Biochemist: The site has a glutamate on an exposed strand, next to a helix, in a TonB C-terminal domain-containing protein from Gammaproteobacteria. The target sequence is: MLERTQRPRRKFISASTKEYKYASYMDAWRRKVERVGNLNYPKEAKRLNLSGSLRLDVALNKDGTINEITLRKSSGEKLLDDAAIKIVELAAPFSPFPENIENQVDVLHILRTWQFINNRSFR

The starting nanobody is: EVQLVESGGGLVQPGGSLRLSCVGSGRIRIRPIMGWYRQAPGQEPEFLARITLIGKAEYADSVKGRFTISRDLAKSTVYLQMDYLKPEDTAVYYCNARGGGGDRDAWGQGTQVTVSS

In silico complex, binder last:
Amino acid sequence: MLERTQRPRRKFISASTKEYKYASYMDAWRRKVERVGNLNYPKEAKRLNLSGSLRLDVALNKDGTINEITLRKSSGEKLLDDAAIKIVELAAPFSPFPENIENQVDVLHILRTWQFINNRSFR
Amino acid sequence: EVQLVESGGGLVQPGGSLRLSCVGSGRIRIRPIMGWYRQAPGQEPEFLARITLIGKAEYADSVKGRFTISRDLAKSTVYLQMDYLKPEDTAVYYCNARGGGGDRDAWGQGTQVTVSS
């Protein structure tokens, strides 16, 4: 009897990813998160003039919903770390995987360093 | 392979309070939906509360107004504040991380809460 795998096919991508289908997907994903983050820039971070960067691993399901978020590197400020995670949730759901990704990948991990810059810009 | 660890259980008198904590082992992993369940001996597991990434909470009627779920996203920790405890709240309390994308739910080993005079 074949045992059904409980291990989804996972792919990890980042800004260094050159394969077009993944780079294109990540670019669209990034633009949405940046837009949402700039529209929802945390008011307390603005008031306190906080800046910083953190690295997130955002895992997506095939339907574009969030599977899991891993905080790979903290900004050192709980407020900024929490804000980045909430921005990603607010931006969800993302686009479903296009067919050429969906056929190969069950969970797509997008690794990116996010920055809160000069109390005004999230990128 | 997410491992969840509950803590904060113990013996408390009726009317008392306890705060349960649930933390993920290893790298900080944040699942969109986290929750609490309990199971008394010989009973089916009972849903108590769940919370989303943005902090939207949902409660079972049996605990609404007495229990409060919260989470610290960057620490991957979920809390259950339990107030006005009654003997019928006696159970093993479990933390849950909802699965998705073919992943199973993750469960902790449980923490005993006993409400007794």
């Amino acid at each position: 009897m074949l045992e059904r795998t409980q291990r989804p096919r996972r792919k990890f991508i980042s800004a260094s990813t050159k394969e077009y289908k993944y780079a294109s997907y990540m670019d669209a994903w990034r633009r949405k998160v940046e837009r949402v983050g700039n529209l929802n820039y945390p008011k307390e971070a603005k008031r306190l003039n906080l800046s910083g960067s953190l690295r997130l691993d955002v895992a997506l399901n095939k339907d574009g919903t969030i599977n899991e978020i891993t905080l790979r590197k903290s900004s050192g400020e709980k407020l900024l770390d929490d804000a980045a995670i909430k921005i990603v949730e607010l931006a969800a759901p993302f686009s479903p995987f296009p067919e050429n990704i969906e056929n190969q990948v069950d969970v797509l991990h997008i690794l990116r360093t996010w920055q809160f810059i000069n109390n005004r810009s999230f990128r | 392979e997410v491992q969840l660890v509950e803590s904060g259980g113990g013996l408390v008198q009726p009317g008392g309070s306890l705060r349960l904590s649930c933390v993920g082992s290893g790298r900080i992993r944040i699942r969109p939906i986290m929750g609490w369940y309990r199971q008394a001996p010989g009973q089916e597991p009972e849903f108590l509360a769940r919370i989303t990434l943005i902090g939207k909470a949902e409660y079972a009627d049996s605990v609404k107004g007495r229990f409060t779920i919260s989470r610290d996203l960057a620490k991957s920790t979920v809390y259950l504040q339990m107030d006005y405890l009654k003997p019928e709240d006696t159970a093993v309390y479990y933390c849950n991380a909802r699965g998705g994308g073919g992943d199973r739910d993750a469960w902790g080993q449980g923490t005993q809460v006993t409400v007794s005079s």

Structural biologist: All the structures and binding outcomes here are computed, not measured. Numbering runs sequentially along each chain, without an antibody scheme.

Biochemist: In the binder's CDR3, Gly100 hydrogen-bonds through its backbone to target Asn67. What does G100I do?

Structural biologist: Predicted affinity decreases, so glycine stays. The variant has no reliable pose, but a bulky, branched side chain may suit this polar spot poorly.

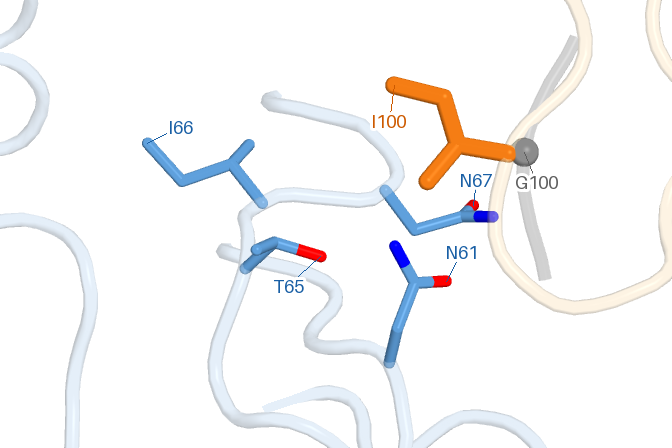
G100I near target Asn61, Ile66 and Asn67, with the old residue gray, the new one orange and the target blue. Throughout, dashed lines are the polar contacts of just the one model drawn; some don't hold up in repeat predictions, and the text doesn't count them.

Biochemist: Arg31 in CDR1 lies against target Glu68 and forms a salt bridge with it. And R31E?

Structural biologist: It is predicted to bind more weakly and is dropped. Its contacts are uncertain, though repulsion between the glutamates is a likely cause.

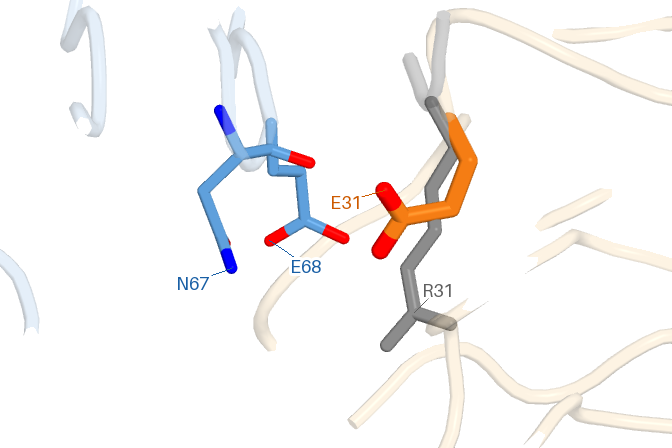
R31E overlaid on the earlier pose, beside target Asn67 and Glu68.

Biochemist: P32S replaces the CDR1 proline resting on target Ile66 and Asn67. What follows?

Structural biologist: Predicted affinity is lower, so proline remains. No clear arrangement emerges; serine may give up both the ring's packing and its restraint on the loop.

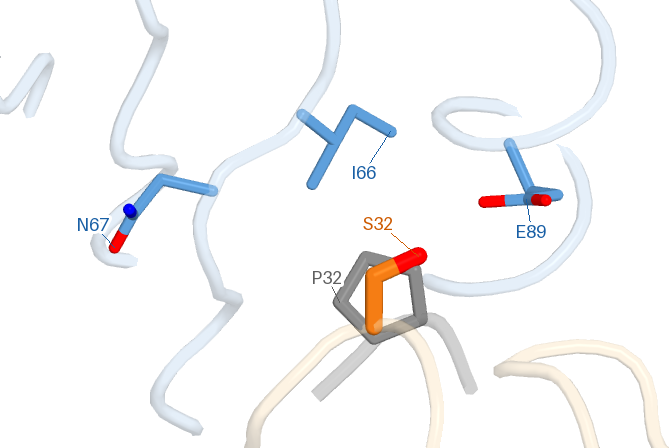
P32S with target Ile66, Asn67 and Glu89.

Biochemist: Asp103 in CDR3 has a salt bridge to target Arg10 and a hydrogen bond to Asn67. How does D103S fare?

Structural biologist: Predicted affinity is about unchanged, and the working design keeps aspartate. Serine only grazes those residues, which suggests that aspartate's bonds bring little net gain over contact with water.

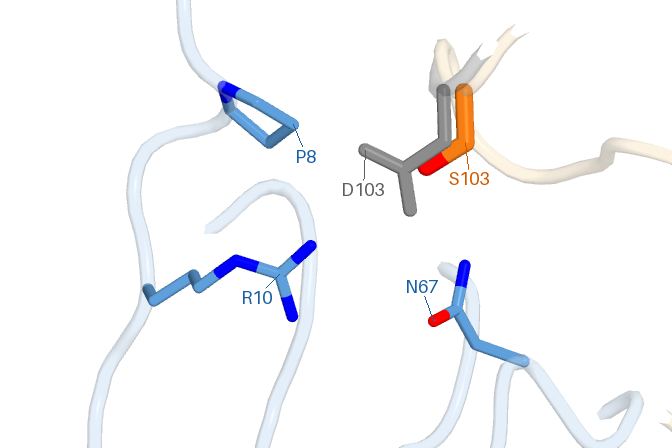
D103S with target Pro8, Arg10 and Asn67.

Biochemist: What about P32T/D103T, changing both the proline on target Ile66 and Asn67 and the aspartate paired with Arg10?

Structural biologist: The pair is expected to hurt and is set aside. There is no dependable pose. Losing proline would fit the serine results, but neither threonine is tested alone.

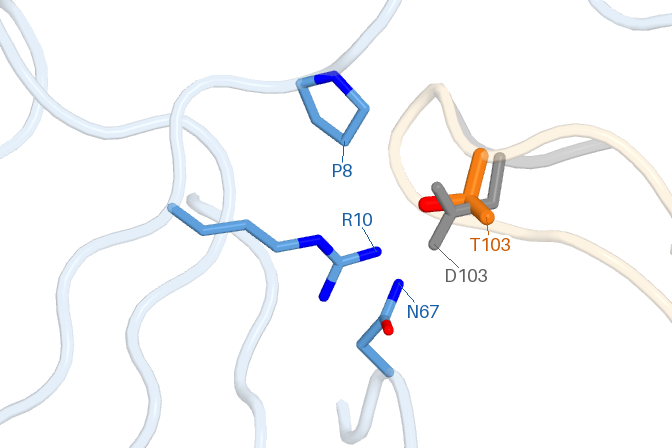
D103T beside target Pro8, Arg10 and Asn67.

Biochemist: G102L/D103Y replaces that same aspartate and a neighbouring glycine with no steady target contact. What happens?

Structural biologist: This variant is predicted to bind more weakly, so the starting sequence remains the working design. Its placement is unresolved. Larger side chains might crowd CDR3, though either replacement could be responsible.

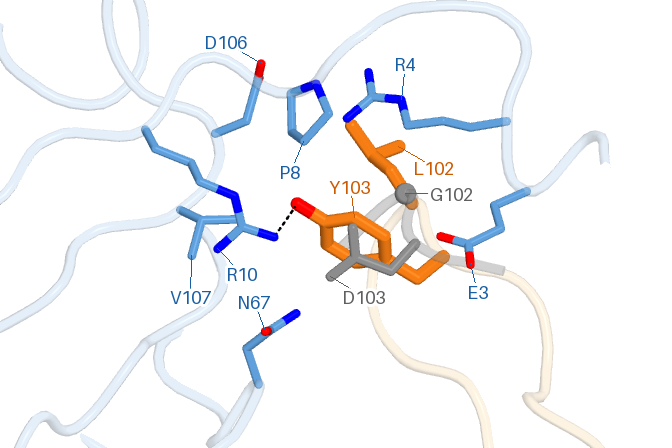
G102L/D103Y near target Pro8, Arg10, Asn67, Asp106 and Val107.

Biochemist: Ile30 in CDR1 pairs backbone to backbone with target Ile69, and its side chain nestles against Ile69 and Ile85. What of I30N?

Structural biologist: Predicted affinity decreases, and isoleucine stays. The new contacts are unclear, but a polar amide is probably a poor partner for that hydrophobic patch between strand and helix.

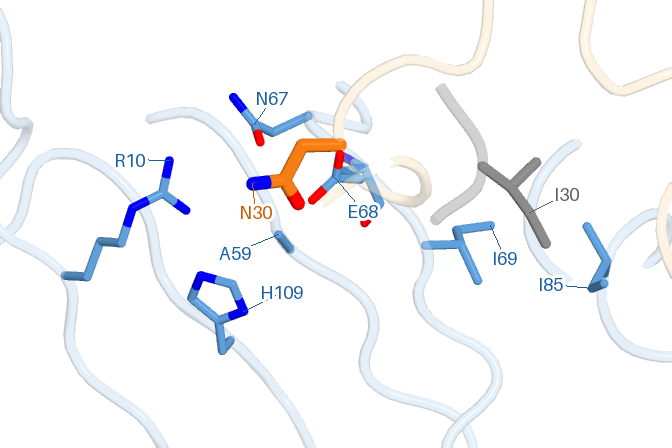
I30N overlaid on the earlier pose, near target Glu68, Ile69 and Ile85.

Biochemist: R31K/E58N changes the arginine paired with target Glu68, plus a CDR2 glutamate without lasting target contact. How does it compare?

Structural biologist: It is predicted to bind more tightly and becomes the working design. Lys31 keeps the packing and salt bridge with Glu68, Asn58 makes no steady contact, and the backbone of binder Gly99 gains a hydrogen bond to target Asn61. Lysine may fit better, or removing a negative charge may help; the effects cannot be separated.

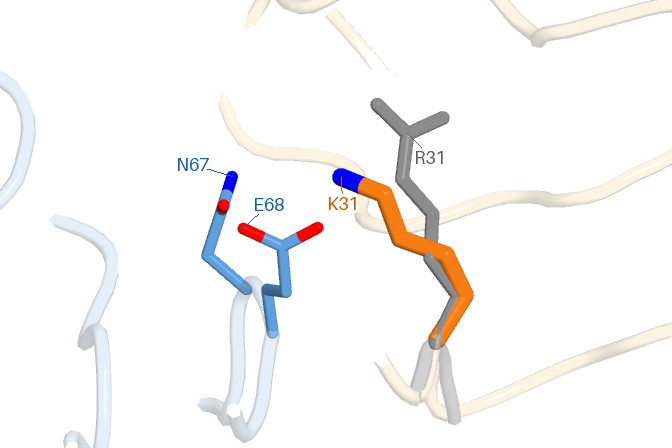
R31K beside target Asn67 and Glu68.

Biochemist: In this working design, Arg29 of CDR1 also lies against target Glu68 and forms a salt bridge. What does R29Y do?

Structural biologist: Predicted affinity is much lower, so arginine is retained. The variant cannot be placed reliably. Tyrosine lacks the positive charge, and its rigid ring may fit badly along the strand.

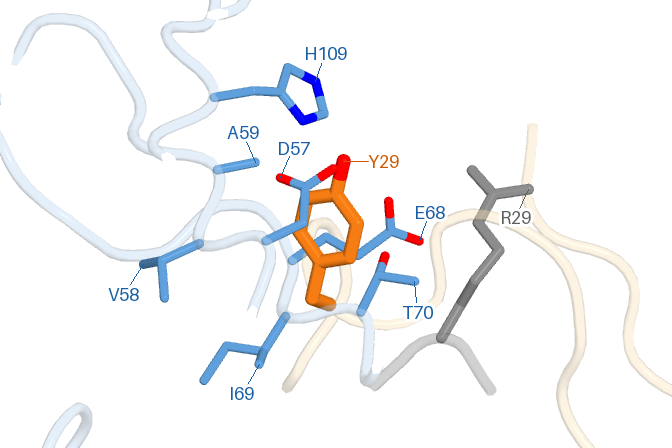
R29Y overlaid on the earlier pose, near target Glu68, Ile69 and Thr70.

Biochemist: Binder Gly100 now only brushes target Asn61 and Asn67. And G100S?

Structural biologist: Predicted affinity increases, and serine is carried forward. It hydrogen-bonds to Asn61 and, through its backbone, to Asn67, while Gly99 loses its bond to Asn61. A small hydroxyl group seems to suit these amides in a way isoleucine cannot.

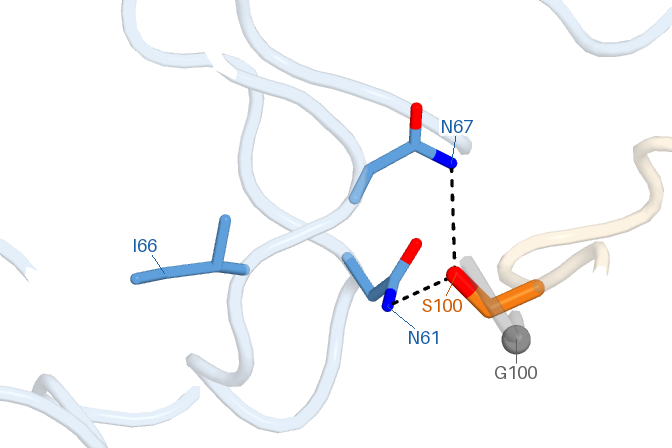
G100S with target Asn61, Ile66 and Asn67.

Biochemist: L53V/S100R replaces that serine and the CDR2 leucine lying against target Glu89. What is the result?

Structural biologist: Together they are expected to hurt, and neither is kept. Val53 touches target Ile85, Lys86 and Glu89, while Arg100 keeps the backbone bond to Asn67 but loses the bond to Asn61. That loss may outweigh the wider packing, although neither replacement is isolated.

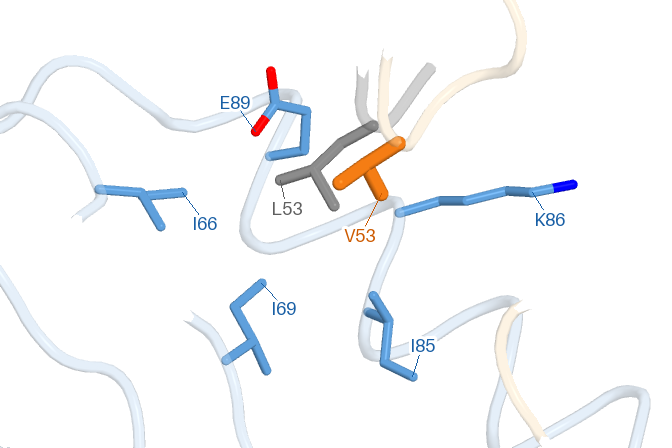
L53V near target Ile85, Lys86 and Glu89.

Biochemist: Binder Asp103 still engages target Arg10 and Asn67. How about D103H?

Structural biologist: Predicted affinity is lower, so aspartate stays. Histidine trades those bonds for packing against target Pro8. Binder Arg27 gains contact with target Arg72, Ser100 bonds to the backbone of target Ile66, and binder Asp72 is no longer close to the like-charged target Asp82. However, binder Ile28 loses its backbone bond to target Leu71. Since serine is tolerated at 103, I suspect the larger ring shifts the binder.

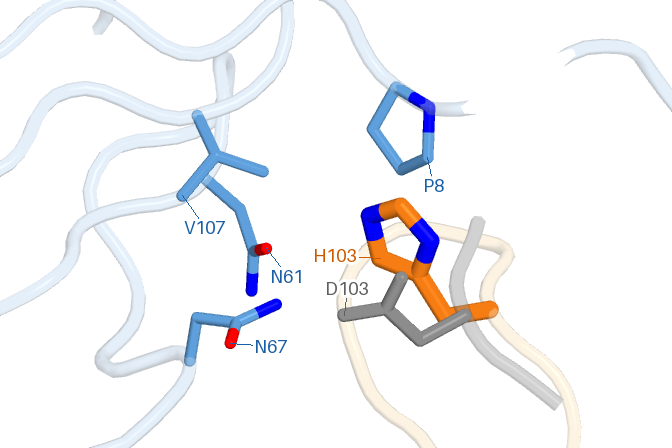
D103H with the earlier binder overlaid on the new pose, near target Pro8, Asn61, Asn67 and Val107.

Biochemist: I30M/G101F changes the isoleucine on target Ile69 and Ile85, and a CDR3 glycine whose backbone bonds to target Asn61. What happens?

Structural biologist: The variant is predicted to bind far more weakly and is discarded. No trustworthy pose shows why. Methionine might fill the patch less snugly, or phenylalanine might distort the loop.

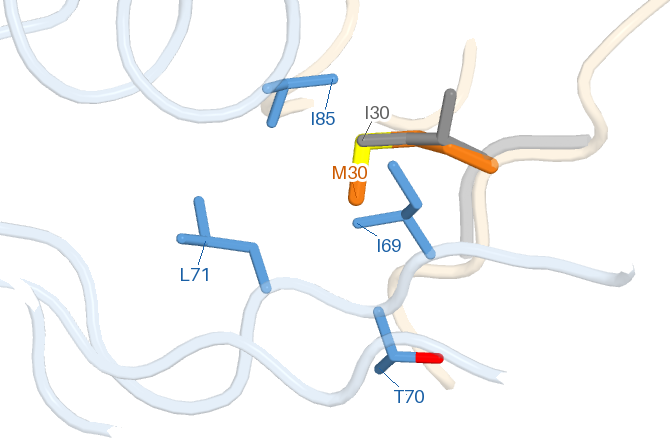
I30M with target Ile69, Thr70, Leu71 and Ile85.

Biochemist: Leu53 and Ile54 in CDR2 both rest against target Glu89. What about L53W/I54K?

Structural biologist: Predicted affinity decreases sharply, leaving the working design as it is. The geometry is uncertain. Lysine could in principle pair with Glu89, but target Lys86 might repel it, and tryptophan may be too large.

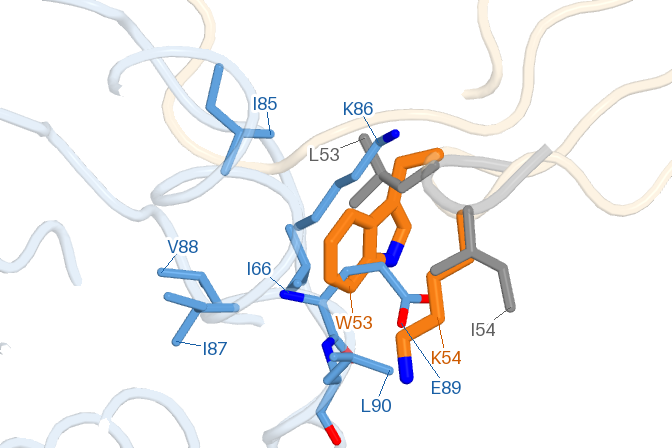
L53W/I54K overlaid on the earlier pose, near target Ile85, Lys86, Glu89 and Leu90.

Biochemist: And I54L, changing just the isoleucine against target Glu89?

Structural biologist: Predicted affinity is higher, and leucine joins the working design. It contacts target Lys86 and Leu90 as well as Glu89. Branching farther from the backbone probably lets it spread along the helix.

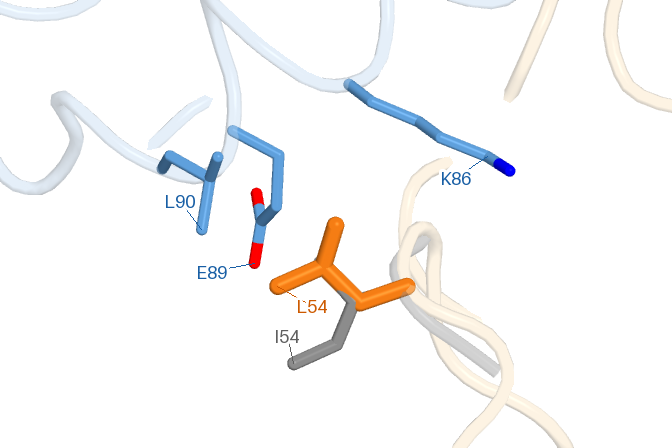
I54L with target Lys86, Glu89 and Leu90.

Biochemist: With Leu54 in place, what does D103H do, again replacing the partner of target Arg10 and Asn67?

Structural biologist: It is again expected to hurt and is not kept. Histidine merely skims target Pro8, Asn61, Asn67 and Val107. Binder Ser100 gains a bond to the backbone of Ile66 but loses its own backbone bond to Asn67, and binder Ile28 loses both its bond and its packing with Leu71. This too suggests a shift that reaches CDR1.

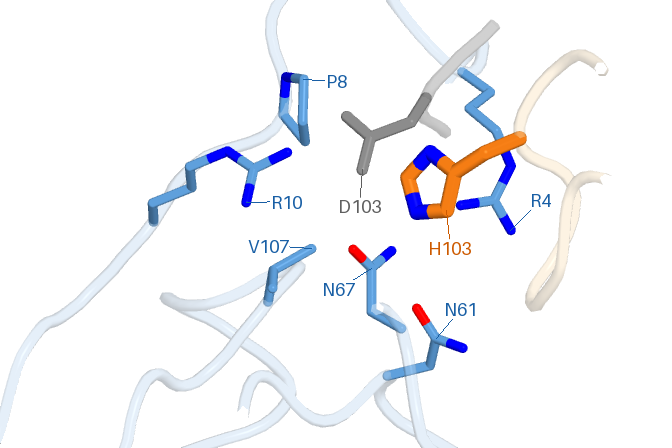
D103H near target Pro8, Arg10, Asn61, Asn67 and Val107.

Biochemist: I28T replaces that CDR1 isoleucine, which has backbone pairing and side-chain contact with target Leu71. How does it fare?

Structural biologist: It is predicted to bind more tightly and is adopted. Thr28 keeps the backbone bond without the packing, and binder Arg27 no longer sits near target Arg72. Reduced repulsion may contribute, but the contacts do not fully explain the gain.

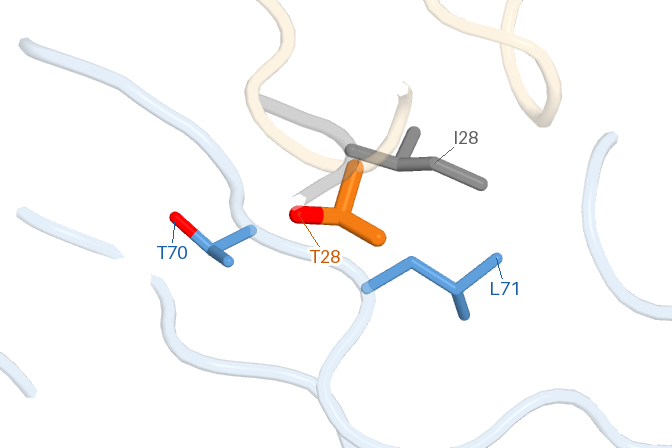
I28T beside target Thr70 and Leu71.

Biochemist: Which design comes out best overall?

Structural biologist: The one carrying I28T/R31K/I54L/E58N/G100S. It is predicted to bind far more tightly than the start, with a confidently modelled interface. Its sequence is: EVQLVESGGGLVQPGGSLRLSCVGSGRTRIKPIMGWYRQAPGQEPEFLARITLLGKANYADSVKGRFTISRDLAKSTVYLQMDYLKPEDTAVYYCNARGSGGDRDAWGQGTQVTVSS

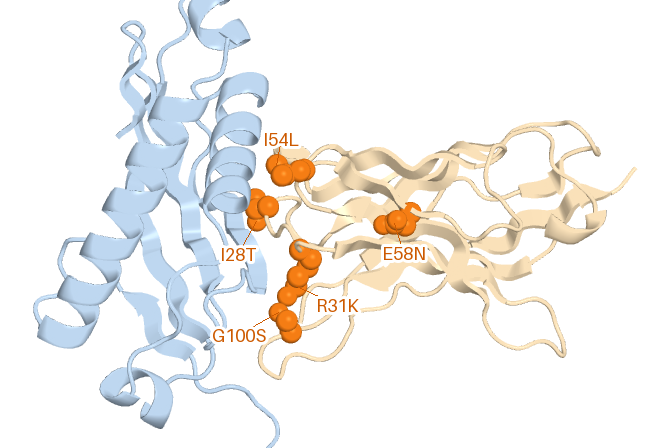
The final complex, with the target pale blue, the binder pale orange and side chains that differ from the start as orange spheres.

Biochemist: So what does this target want from a binder?

Structural biologist: The predictions favor a CDR1 whose backbone pairs with the target strand at Ile69 and Leu71. That loop does best with threonine at 28, hydrophobic Ile30 against target Ile69 and Ile85, proline at 32, and positive side chains at 29 and 31 around target Glu68.

Along the target helix, they favor leucines at binder positions 53 and 54. Framework residues Asp72, Leu73 and Ala74 also contact the target there, though no variant tests them. In CDR3, they favor small, polar Ser100 near target Asn61 and Asn67, with aspartate or serine at 103.

They argue against a negative charge at 31, asparagine at 30, tyrosine at 29, serine at 32, isoleucine at 100 and histidine at 103. Large side chains elsewhere in CDR2 and CDR3 also look unfavorable, although that evidence comes only from combined replacements.